# Side-chain recognition at the surface of a *Sorangium* lipoprotein

The target is a *Sorangium* protein containing a type VI lipoprotein IgE-like C-terminal domain, and the sequence used may represent only one domain of it.

Target sequence: MKRPALRAVLGVSLGVAVVGCGSAQRQIQLTIRPSTDMNESRSCYVLARAIDDKAFATESYDDVAAKAMAPDESVLSSIAVLPGVEQKVTLPVPEKGRIAVYALYRQPADDSWRLLLLATPPEKMELRLMRARMCWASEDRSRGAAGACGTGGEGRR

Starting binder sequence: MNRYERILSKLPREKVEEFLKVYQEQLELIEKTGLEKKNEKYLPYFVEIHNWVEPDSDPGYPSIDEVKKAIKIVKDFLEKQ

Structure prediction before any mutation:
């Protein structure tokens, strides 16, 4: 499928400039599936940021919560998620750093309120937001991201 | 200092004042109509009340008491700064 026609009108130096594997901005689609008891049945901030591993590891919950209330340049998307209401969000893949996703639960059960995606994330991901924890659904046969839904066994730490 | 106050301390003062204005507008709406009705324009602004302001309430828009509590917390915060 060729798409140079719309671009050629803008005086592109020739149709030969069609680059099949350009560095055009890549995007991913997140599907956010909250349960009806998500966040004790209350709205929850969900934040997506472009950051590096160091910032992800060192920032506190309160630091991130402040960015939900007052977004800075790192914020790719900030939305209020309603219990039981699915949303889809399209995010640009940053050229520098990685996408981090945060669910700012009222009382997070553990560290699963945040997730750092791979530098080359899947084009489509599904996040499940449960009562007090977030996980991503493992519908992709290529496993590997921490925090996949349903990976913990009963009686394990 | 509770978590809400700690989060407020990380915001520019202008942003804290903006949230206060939104809360005051919601309080006026409730008092004028007698109803804790949805105002879809402001729904995203109230997530922090449900998350970080006590007491907890049922889902939806904050009650008049929760809005009043949020206003008091923010006003007290701004006076101390």
């Amino acid at each position: 499928m060729k798409r140079p026609a719309l671009r050629a009108v803008l005086g592109v130096s020739l149709g030969v400039a069609v680059v099949g594997c350009g560095s055009a901005q890549r995007q991913i689609q997140l599907t956010i599936r909250p349960s009806t008891d998500m966040n004790e049945s209350r709205s929850c901030y969900v934040l997506a940021r472009a950051i590096d591993d160091k910032a992800f590891a060192t920032e506190s919950y309160d630091d991130v919560a402040a960015k939900a209330m007052a977004p800075d340049e790192s914020v790719l998307s900030s939305i209020a998620v309603l219990p039981g209401v699915e949303q889809k969000v399209t995010l640009p893949v940053p050229e520098k750093g990685r996408i981090a996703v945060y669910a700012l639960y009222r009382q997070p059960a553990d560290d699963s309120w945040r997730l750092l995606l791979l530098a080359t994330p899947p084009e489509k991901m599904e996040l499940r937001l449960m009562r007090a924890r977030m996980c991503w659904a493992s519908e992709d046969r290529s496993r590997g991201a921490a925090g996949a839904c349903g990976t913990g066994g009963e009686g394990r730490r | 200092m509770n978590r809400y106050e700690r989060i407020l301390s990380k915001l520019p003062r202008e942003k804290v004042e903006e949230f206060l204005k939104v809360y005051q507008e919601q309080l006026e709406l409730i008092e004028k109509t007698g109803l804790e009705k949805k105002n879809e324009k402001y729904l995203p602004y109230f997530v922090e009340i449900h998350n970080w302001v006590e007491p907890d309430s049922d889902p939806g828009y904050p009650s008049i008491d929760e809005v009043k509590k949020a206003i008091k917390i923010v006003k007290d915060f701004l006076e101390k700064q």

The target site combines a helical stretch bearing Tyr61, Asp62, Asp63, Ala65, Ala66 and Met69, strands carrying Tyr45 and Ala80, and loops presenting Arg42, Leu104 and Arg106. The binder, an 81-residue miniprotein, sets its first two helices against the helical stretch, while its third reaches across to the strands and loops.

All structures and effects described here are predictions from a model, untested by experiment. Every substitution is made in the binder, and each design is built on and compared with the best design so far.

## 1. Position 56

The substitution p.Asp56Trp ranks worse than the starting design. Asp56, in a binder loop, only grazes target Arg42 and Arg106, and tryptophan finds no lasting partner. The loss of a negative charge near these arginines may be the cost. Asp56 stays.

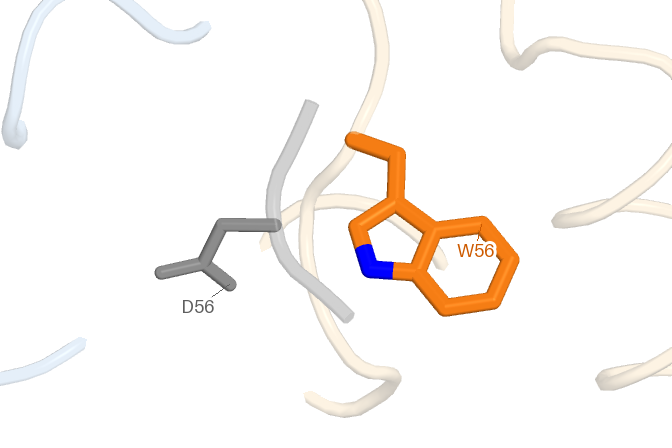
Close-up of p.Asp56Trp with the old binder laid onto the new pose, the old side chain gray and the new one orange; target residues, blue in these views, are too distant to be drawn here. Only one of the repeated predictions is pictured each time, with dashes for its possible hydrogen bonds; the text goes by what most predictions agree on, which may be fewer bonds.

## 2. Positions 15, 19 and 48

Together, p.Lys15Arg/p.Phe19Tyr/p.Glu48Phe are predicted to boost binding. In helix 2, Arg15 trades lysine's packing on target Ala70 for a hydrogen bond to the backbone of target Met69. Tyr19 bonds to that backbone too, while still packing against the methionine. In helix 3, Phe48 gives up glutamate's hydrogen bond to target Tyr45 but stays against Met69, a greasy side chain well suited to an aromatic neighbor.

The credit cannot be divided from this comparison. All three substitutions are carried forward in the best design so far.

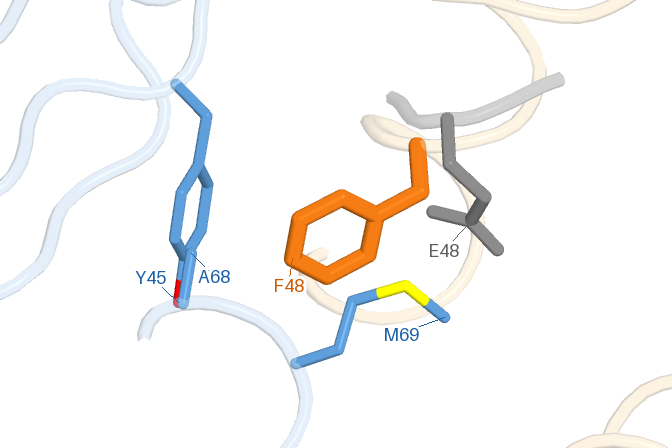
Close-up of p.Glu48Phe with target Tyr45, Ala68 and Met69.

## 3. Position 47

With p.Val47Ile, the ranking is essentially unchanged. The longer side chain in helix 3 keeps valine's contact with target Tyr45 and also reaches target Ala80. The strand surface apparently tolerates the extra carbon without rewarding it, and Val47 is retained.

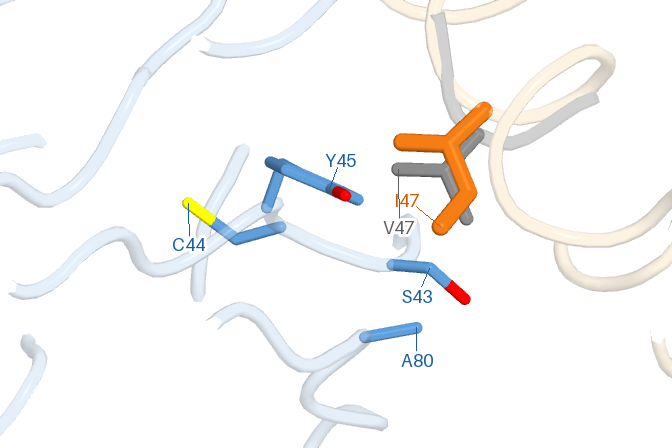
Close-up of p.Val47Ile with target Ser43, Cys44, Tyr45 and Ala80.

## 4. Position 42

The design carrying p.Tyr42Phe ranks about level with the best design so far. Neither ring at this helix 3 position makes steady contact with the target, so the hydroxyl seems to matter little for recognition, despite some rearranged contacts elsewhere. The binder keeps Tyr42.

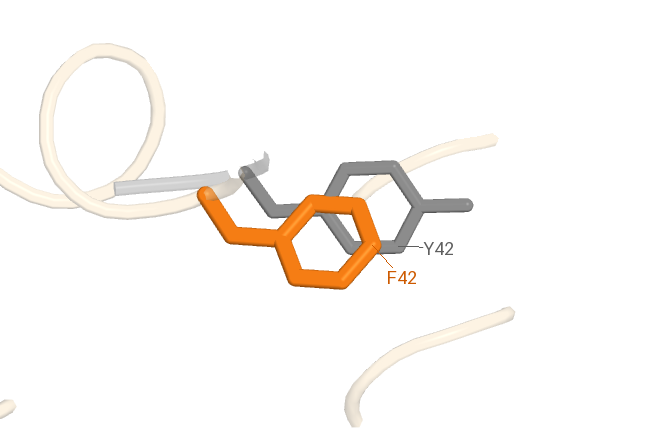
Close-up of p.Tyr42Phe, with no target residue near enough to draw.

## 5. Positions 3, 12 and 48

The combination p.Arg3Asp/p.Pro12Ile/p.Phe48Met ranks far worse, and the binder can no longer be placed reliably. Beforehand, Arg3 in helix 1 lies against target Tyr61, loop residue Pro12 skims target Ala70, and Phe48 rests on target Met69. An aspartate near target Asp62, a less constrained loop or the missing ring could each contribute. None is adopted.

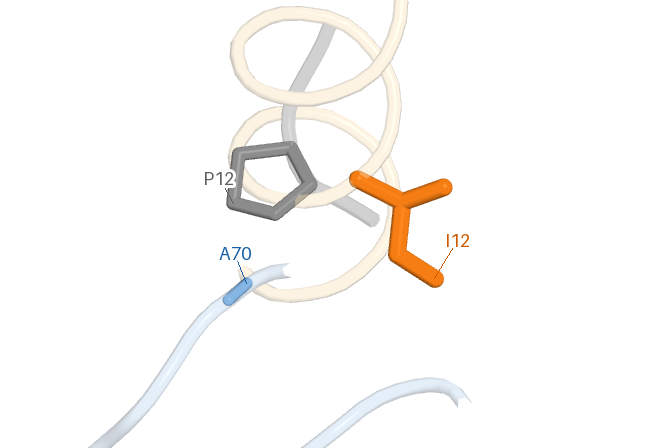
Close-up of p.Pro12Ile with target Ala70, the variant laid onto the earlier design's pose.

## 6. Position 6

Predicted binding diminishes with p.Arg6Tyr. Arg6 in helix 1 both packs against target Asp62 and forms a salt bridge with it, whereas tyrosine offers only the packing. This acidic patch appears to favor a complementary charge, so arginine remains.

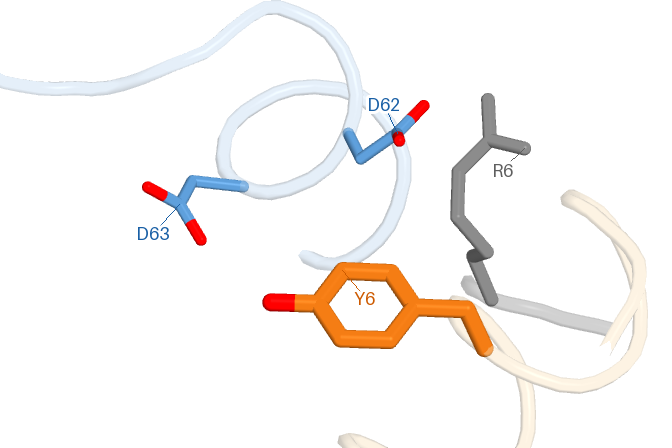
Close-up of p.Arg6Tyr with target Asp62 and Asp63.

## 7. Position 48

Introducing p.Phe48Val makes the design rank worse. Valine still touches target Met69 and adds a contact with target Tyr45, so a longer list of partners does not ensure a better interface. A broad ring probably covers the methionine better, and valine's branched side chain is less suited to a helix. Phe48 is kept.

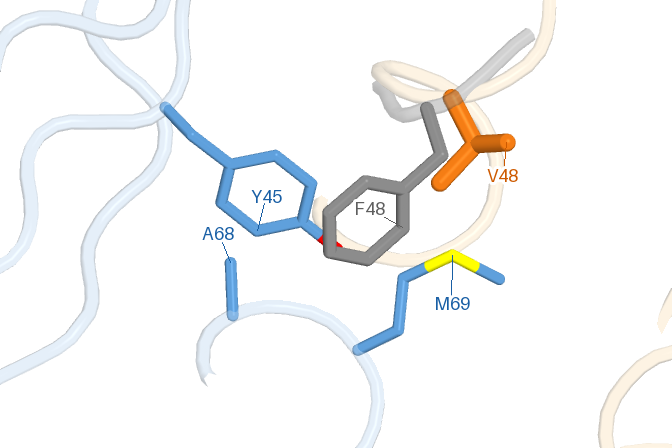
Close-up of p.Phe48Val with target Tyr45, Ala68 and Met69.

## 8. Position 54

The design with p.Glu54Gly ranks better. Glu54, in the loop after helix 3, makes only glancing contact with target Arg106, but Gly54 hydrogen-bonds to it through the binder backbone. Elsewhere, binder Arg3 gains packing on Arg106 and Val47 on target Ala68 and Met69, while Pro55 stops packing against target Arg42 and Arg106.

Glycine's conformational freedom plausibly lets the loop, and the binder with it, settle more favorably. This becomes the best design so far.

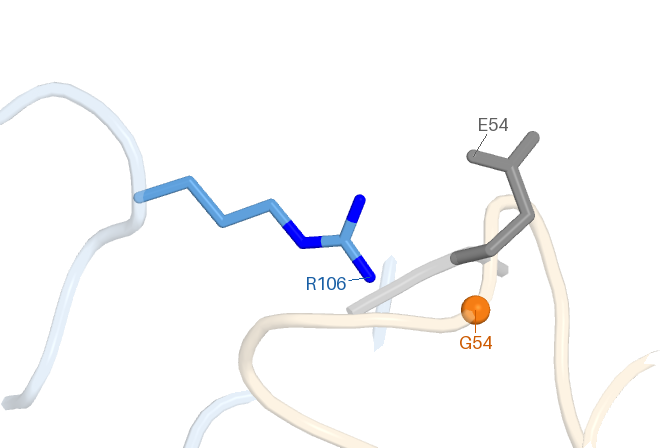
Close-up of p.Glu54Gly with target Arg106, the old binder laid onto the new pose.

## 9. Position 50

The substitution p.His50Glu is predicted to diminish binding. His50 in helix 3 lies against target Tyr45, while glutamate merely brushes target Ser43 and Ala80. A flexible, charged side chain seems a poor replacement for a ring beside tyrosine, and histidine stays.

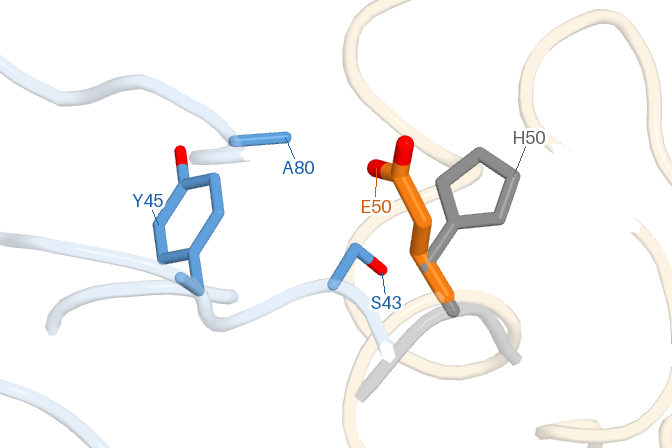
Close-up of p.His50Glu with target Ser43, Tyr45 and Ala80.

## 10. Positions 43, 47 and 50

Combining p.Leu43Glu/p.Val47Ile/p.His50Glu in helix 3 gives a design that ranks worse. Position 43 has no stable target partner before or after. Ile47 keeps target Tyr45 but loses Ala68 and Met69, and Glu50 leaves Tyr45 for a faint contact with target Arg106. The result is consistent with the cost of Glu50 alone, though the others may contribute. The set is dropped.

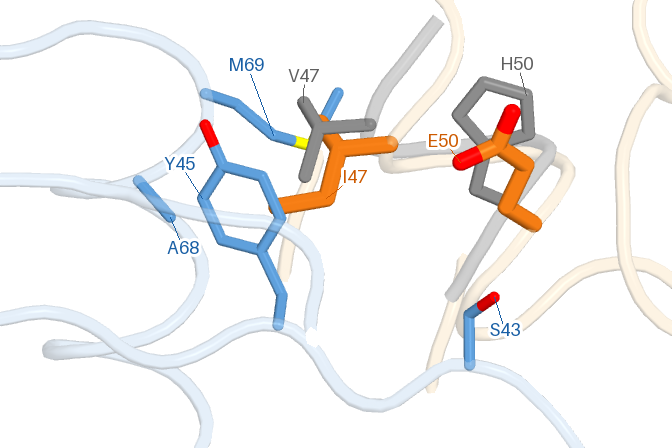
Close-up of p.Val47Ile/p.His50Glu with target Ser43, Tyr45, Ala68 and Met69.

## 11. Position 49

With p.Ile49Val, predicted binding diminishes sharply. Ile49 in helix 3 scarcely reaches target Arg106, and valine has no steady partner, which hardly explains so large an effect. Binder Asn51 does lose its hold on target Tyr45, and Arg3 moves from target Arg106 to Tyr61 and Asp62. Isoleucine may therefore support the binder's own packing, and it is retained.

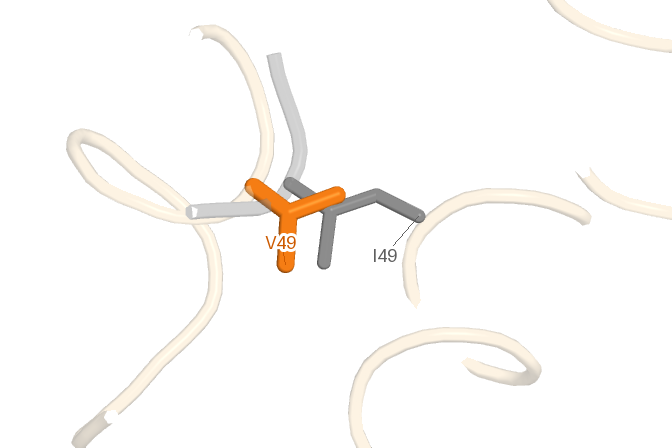
Close-up of p.Ile49Val, with no target residue within drawing range.

## 12. Positions 16, 47 and 50

The design bearing p.Val16Leu/p.Val47Ile/p.His50Glu ranks far worse. Position 16 in helix 2 makes no sustained target contact with either side chain. Ile47 again lacks valine's contacts with target Ala68 and Met69, and Glu50 loses target Tyr45. Binder Asn51 also loses its hydrogen bond to the Tyr45 backbone. Leu16 might disturb the fold, but its effect is not isolated, and nothing is carried forward.

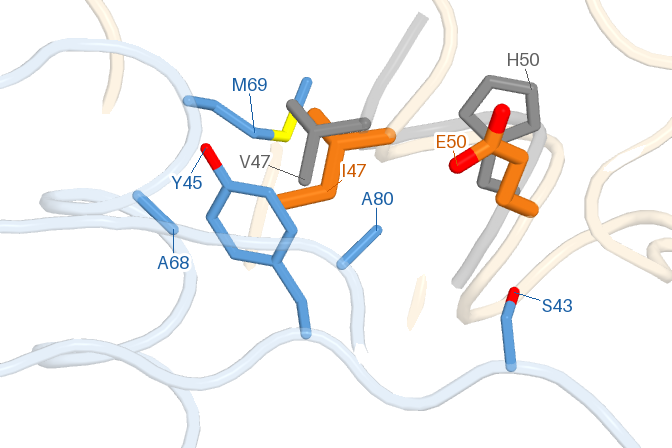
Close-up of p.Val47Ile/p.His50Glu with target Ser43, Tyr45, Ala68, Met69 and Ala80.

## 13. Position 7

A large drop in predicted binding follows p.Ile7Phe, leaving no dependable model of the complex. Ile7 in helix 1 sits against target Ala65. Alanine's small side chain lets helices approach closely, and a rigid phenyl ring probably cannot fit that gap. Ile7 remains.

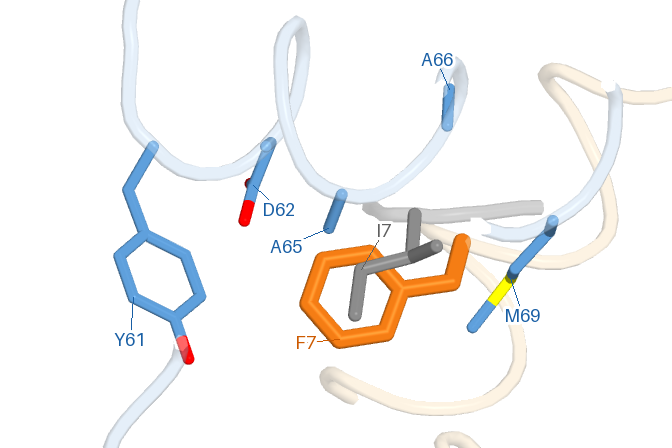
Close-up of p.Ile7Phe with target Tyr61, Asp62, Ala65, Ala66 and Met69.

## 14. Position 15

The reversion p.Arg15Lys ranks about the same as the best design so far. Lysine keeps the packing on target Ala70 but lacks arginine's hydrogen bond to the Met69 backbone. That bond seems dispensable, which suggests that the gain in design 2 owes more to Tyr19, Phe48 or both. Arg15 stays in place.

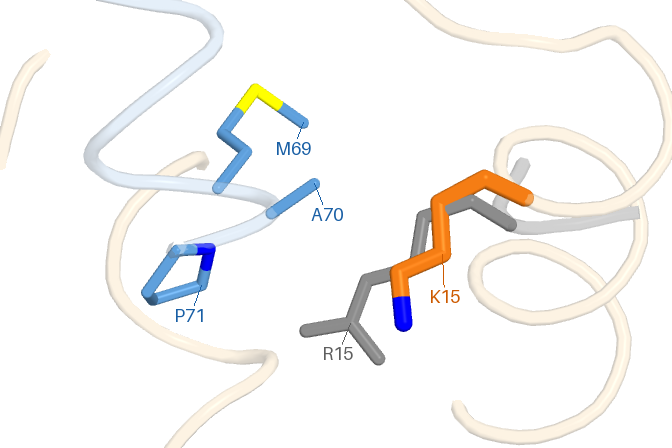
Close-up of p.Arg15Lys with target Met69, Ala70 and Pro71.

## 15. Position 52

The substitution p.Trp52Asn is predicted to diminish binding greatly. Trp52 in helix 3 hydrogen-bonds to target Tyr61 and packs among target Ala65, Met69 and Leu104. Asparagine maintains none of these contacts, and the binder shifts on the target. The indole, a large nonpolar surface with a hydrogen-bond donor, appears to anchor the interface and is kept.

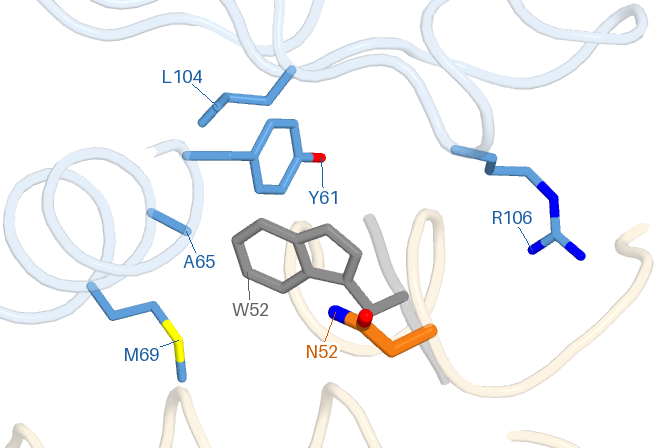
Close-up of p.Trp52Asn with target Tyr61, Ala65, Met69, Leu104 and Arg106.

## 16. Position 48

Adding a hydroxyl through p.Phe48Tyr makes the design rank far worse. The ring still meets target Met69, but neighboring Val47 loses target Ala68 and Met69, and binder Arg3 no longer packs on target Arg106. The hydroxyl finds no hydrogen-bond partner on the target and may be crowded or costly to bury. Taken with the valine result, this suggests a need for a broad, wholly nonpolar side chain, and Phe48 stays.

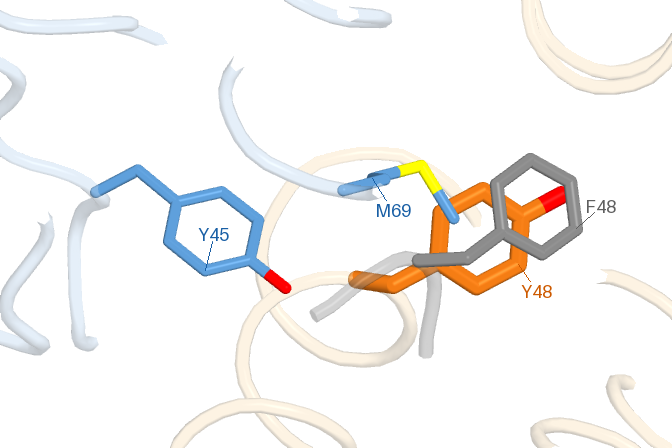
Close-up of p.Phe48Tyr with target Tyr45 and Met69.

## 17. Positions 35, 47 and 50

For p.Leu35Asn/p.Val47Ile/p.His50Glu, predicted binding diminishes steeply. Loop position 35 has no regular target contact in either form. Ile47 leaves target Ala68 and Met69 for Ser43 and Ala80, keeping Tyr45, while Glu50 exchanges packing on Tyr45 for a backbone hydrogen bond to target Arg106. Losing a leucine may additionally loosen the binder's fold, although the causes cannot be separated. None of these substitutions is kept.

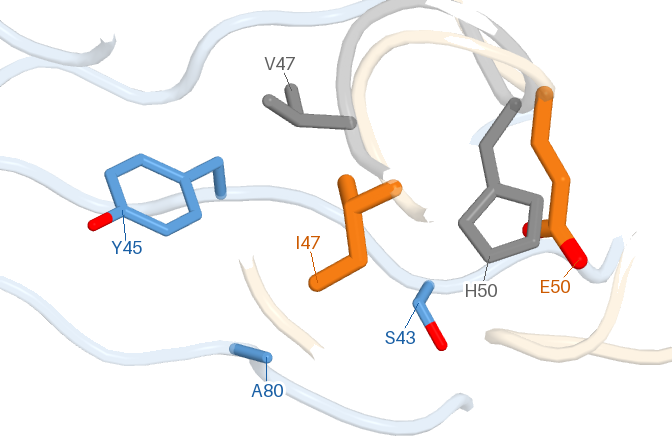
Close-up of p.Val47Ile/p.His50Glu with target Ser43, Tyr45 and Ala80, the old binder laid onto the new pose.

## 18. Positions 19, 53 and 59

The combination p.Tyr19Phe/p.Val53Ile/p.Pro59Trp ranks much worse. Phe19 still packs on target Met69 but cannot hydrogen-bond to its backbone. In helix 3, Ile53 loses valine's marginal contact with target Arg106. In the following loop, Trp59 keeps proline's contact with target Leu82 but not Ala80. The missing hydroxyl and a reshaped loop are both plausible causes, and the best design so far stands.

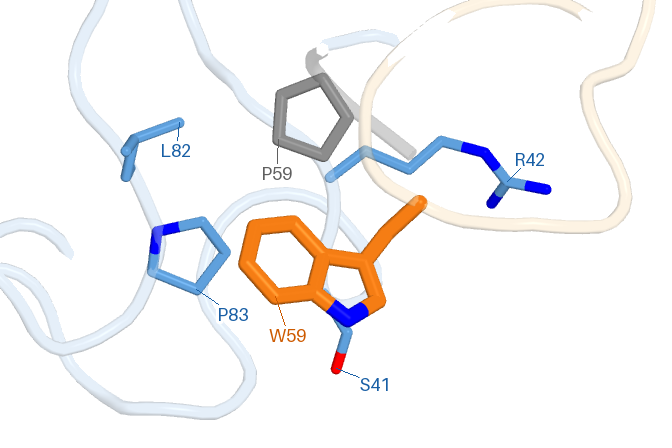
Close-up of p.Pro59Trp with target Ser41, Arg42, Leu82 and Pro83, the old binder laid onto the new pose.

## 19. Position 8

With p.Leu8Asn, the design ranks far worse. Both side chains at this helix 1 position only skim target Met69, yet the binder changes its seating. Val47 loses target Ala68 and Met69, and Asn51 loses its bond to the target Tyr45 backbone. Leucine probably helps hold the binder's helices together, a job to which polar asparagine is ill suited. Leu8 is retained.

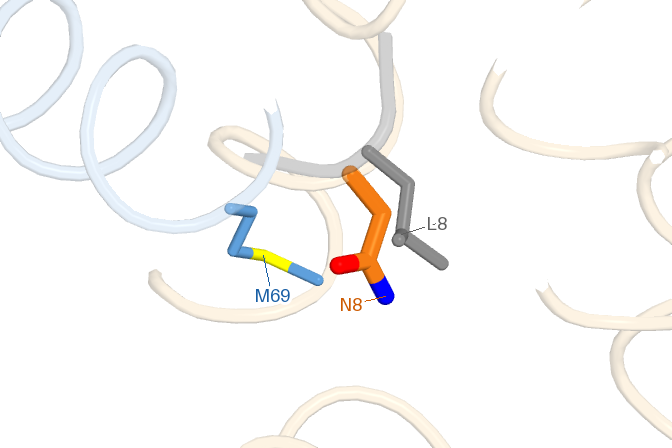
Close-up of p.Leu8Asn with target Met69.

## What the target favors in a binder

The best design overall is design 8, which carries p.Lys15Arg/p.Phe19Tyr/p.Glu48Phe/p.Glu54Gly. It ranks far better than the start, and its interface is modelled with confidence.

Final binder sequence: MNRYERILSKLPRERVEEYLKVYQEQLELIEKTGLEKKNEKYLPYFVFIHNWVGPDSDPGYPSIDEVKKAIKIVKDFLEKQ

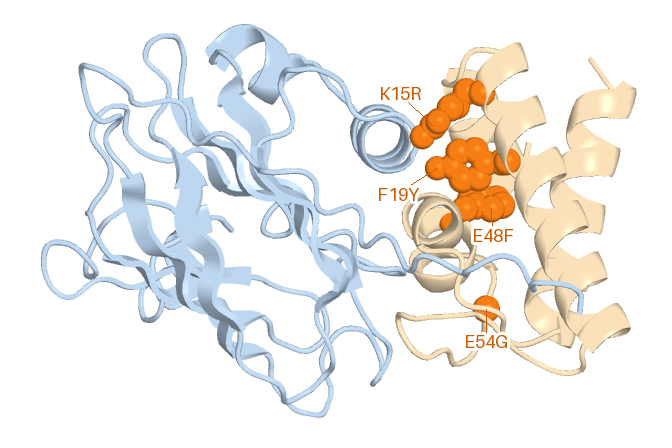
The whole final complex, with the target pale blue, the binder pale orange and the side chains that differ from the start as orange spheres.

The predictions favor a nonpolar enclosure around target Met69, built from binder Leu11, Tyr19, Val47, Phe48 and Trp52. Position 52 calls for a large ring that can also bond to target Tyr61, position 48 for an aromatic ring without a hydroxyl, and position 7 for an aliphatic side chain that fits against target Ala65. Tyr19 adds a hydrogen bond whose separate value is unresolved.

Around this center, the model prefers a positive charge at position 6 facing target Asp62, accompanied by Lys10 pairing with target Asp63. It also favors histidine at 50 against target Tyr45 and glycine at 54, whose backbone meets target Arg106. Binder Asn51 links Tyr45, Leu104 and Arg106 of the target, though it is never varied. Position 15 accepts lysine or arginine, and position 42 tyrosine or phenylalanine.

The predictions argue against a bulky ring at 7, glutamate at 50, tryptophan in place of Asp56 and a small polar residue at 52. They also discourage trimming Ile49 or making Leu8 polar, since these residues, although they hardly contact the target, appear to hold the binding surface in shape.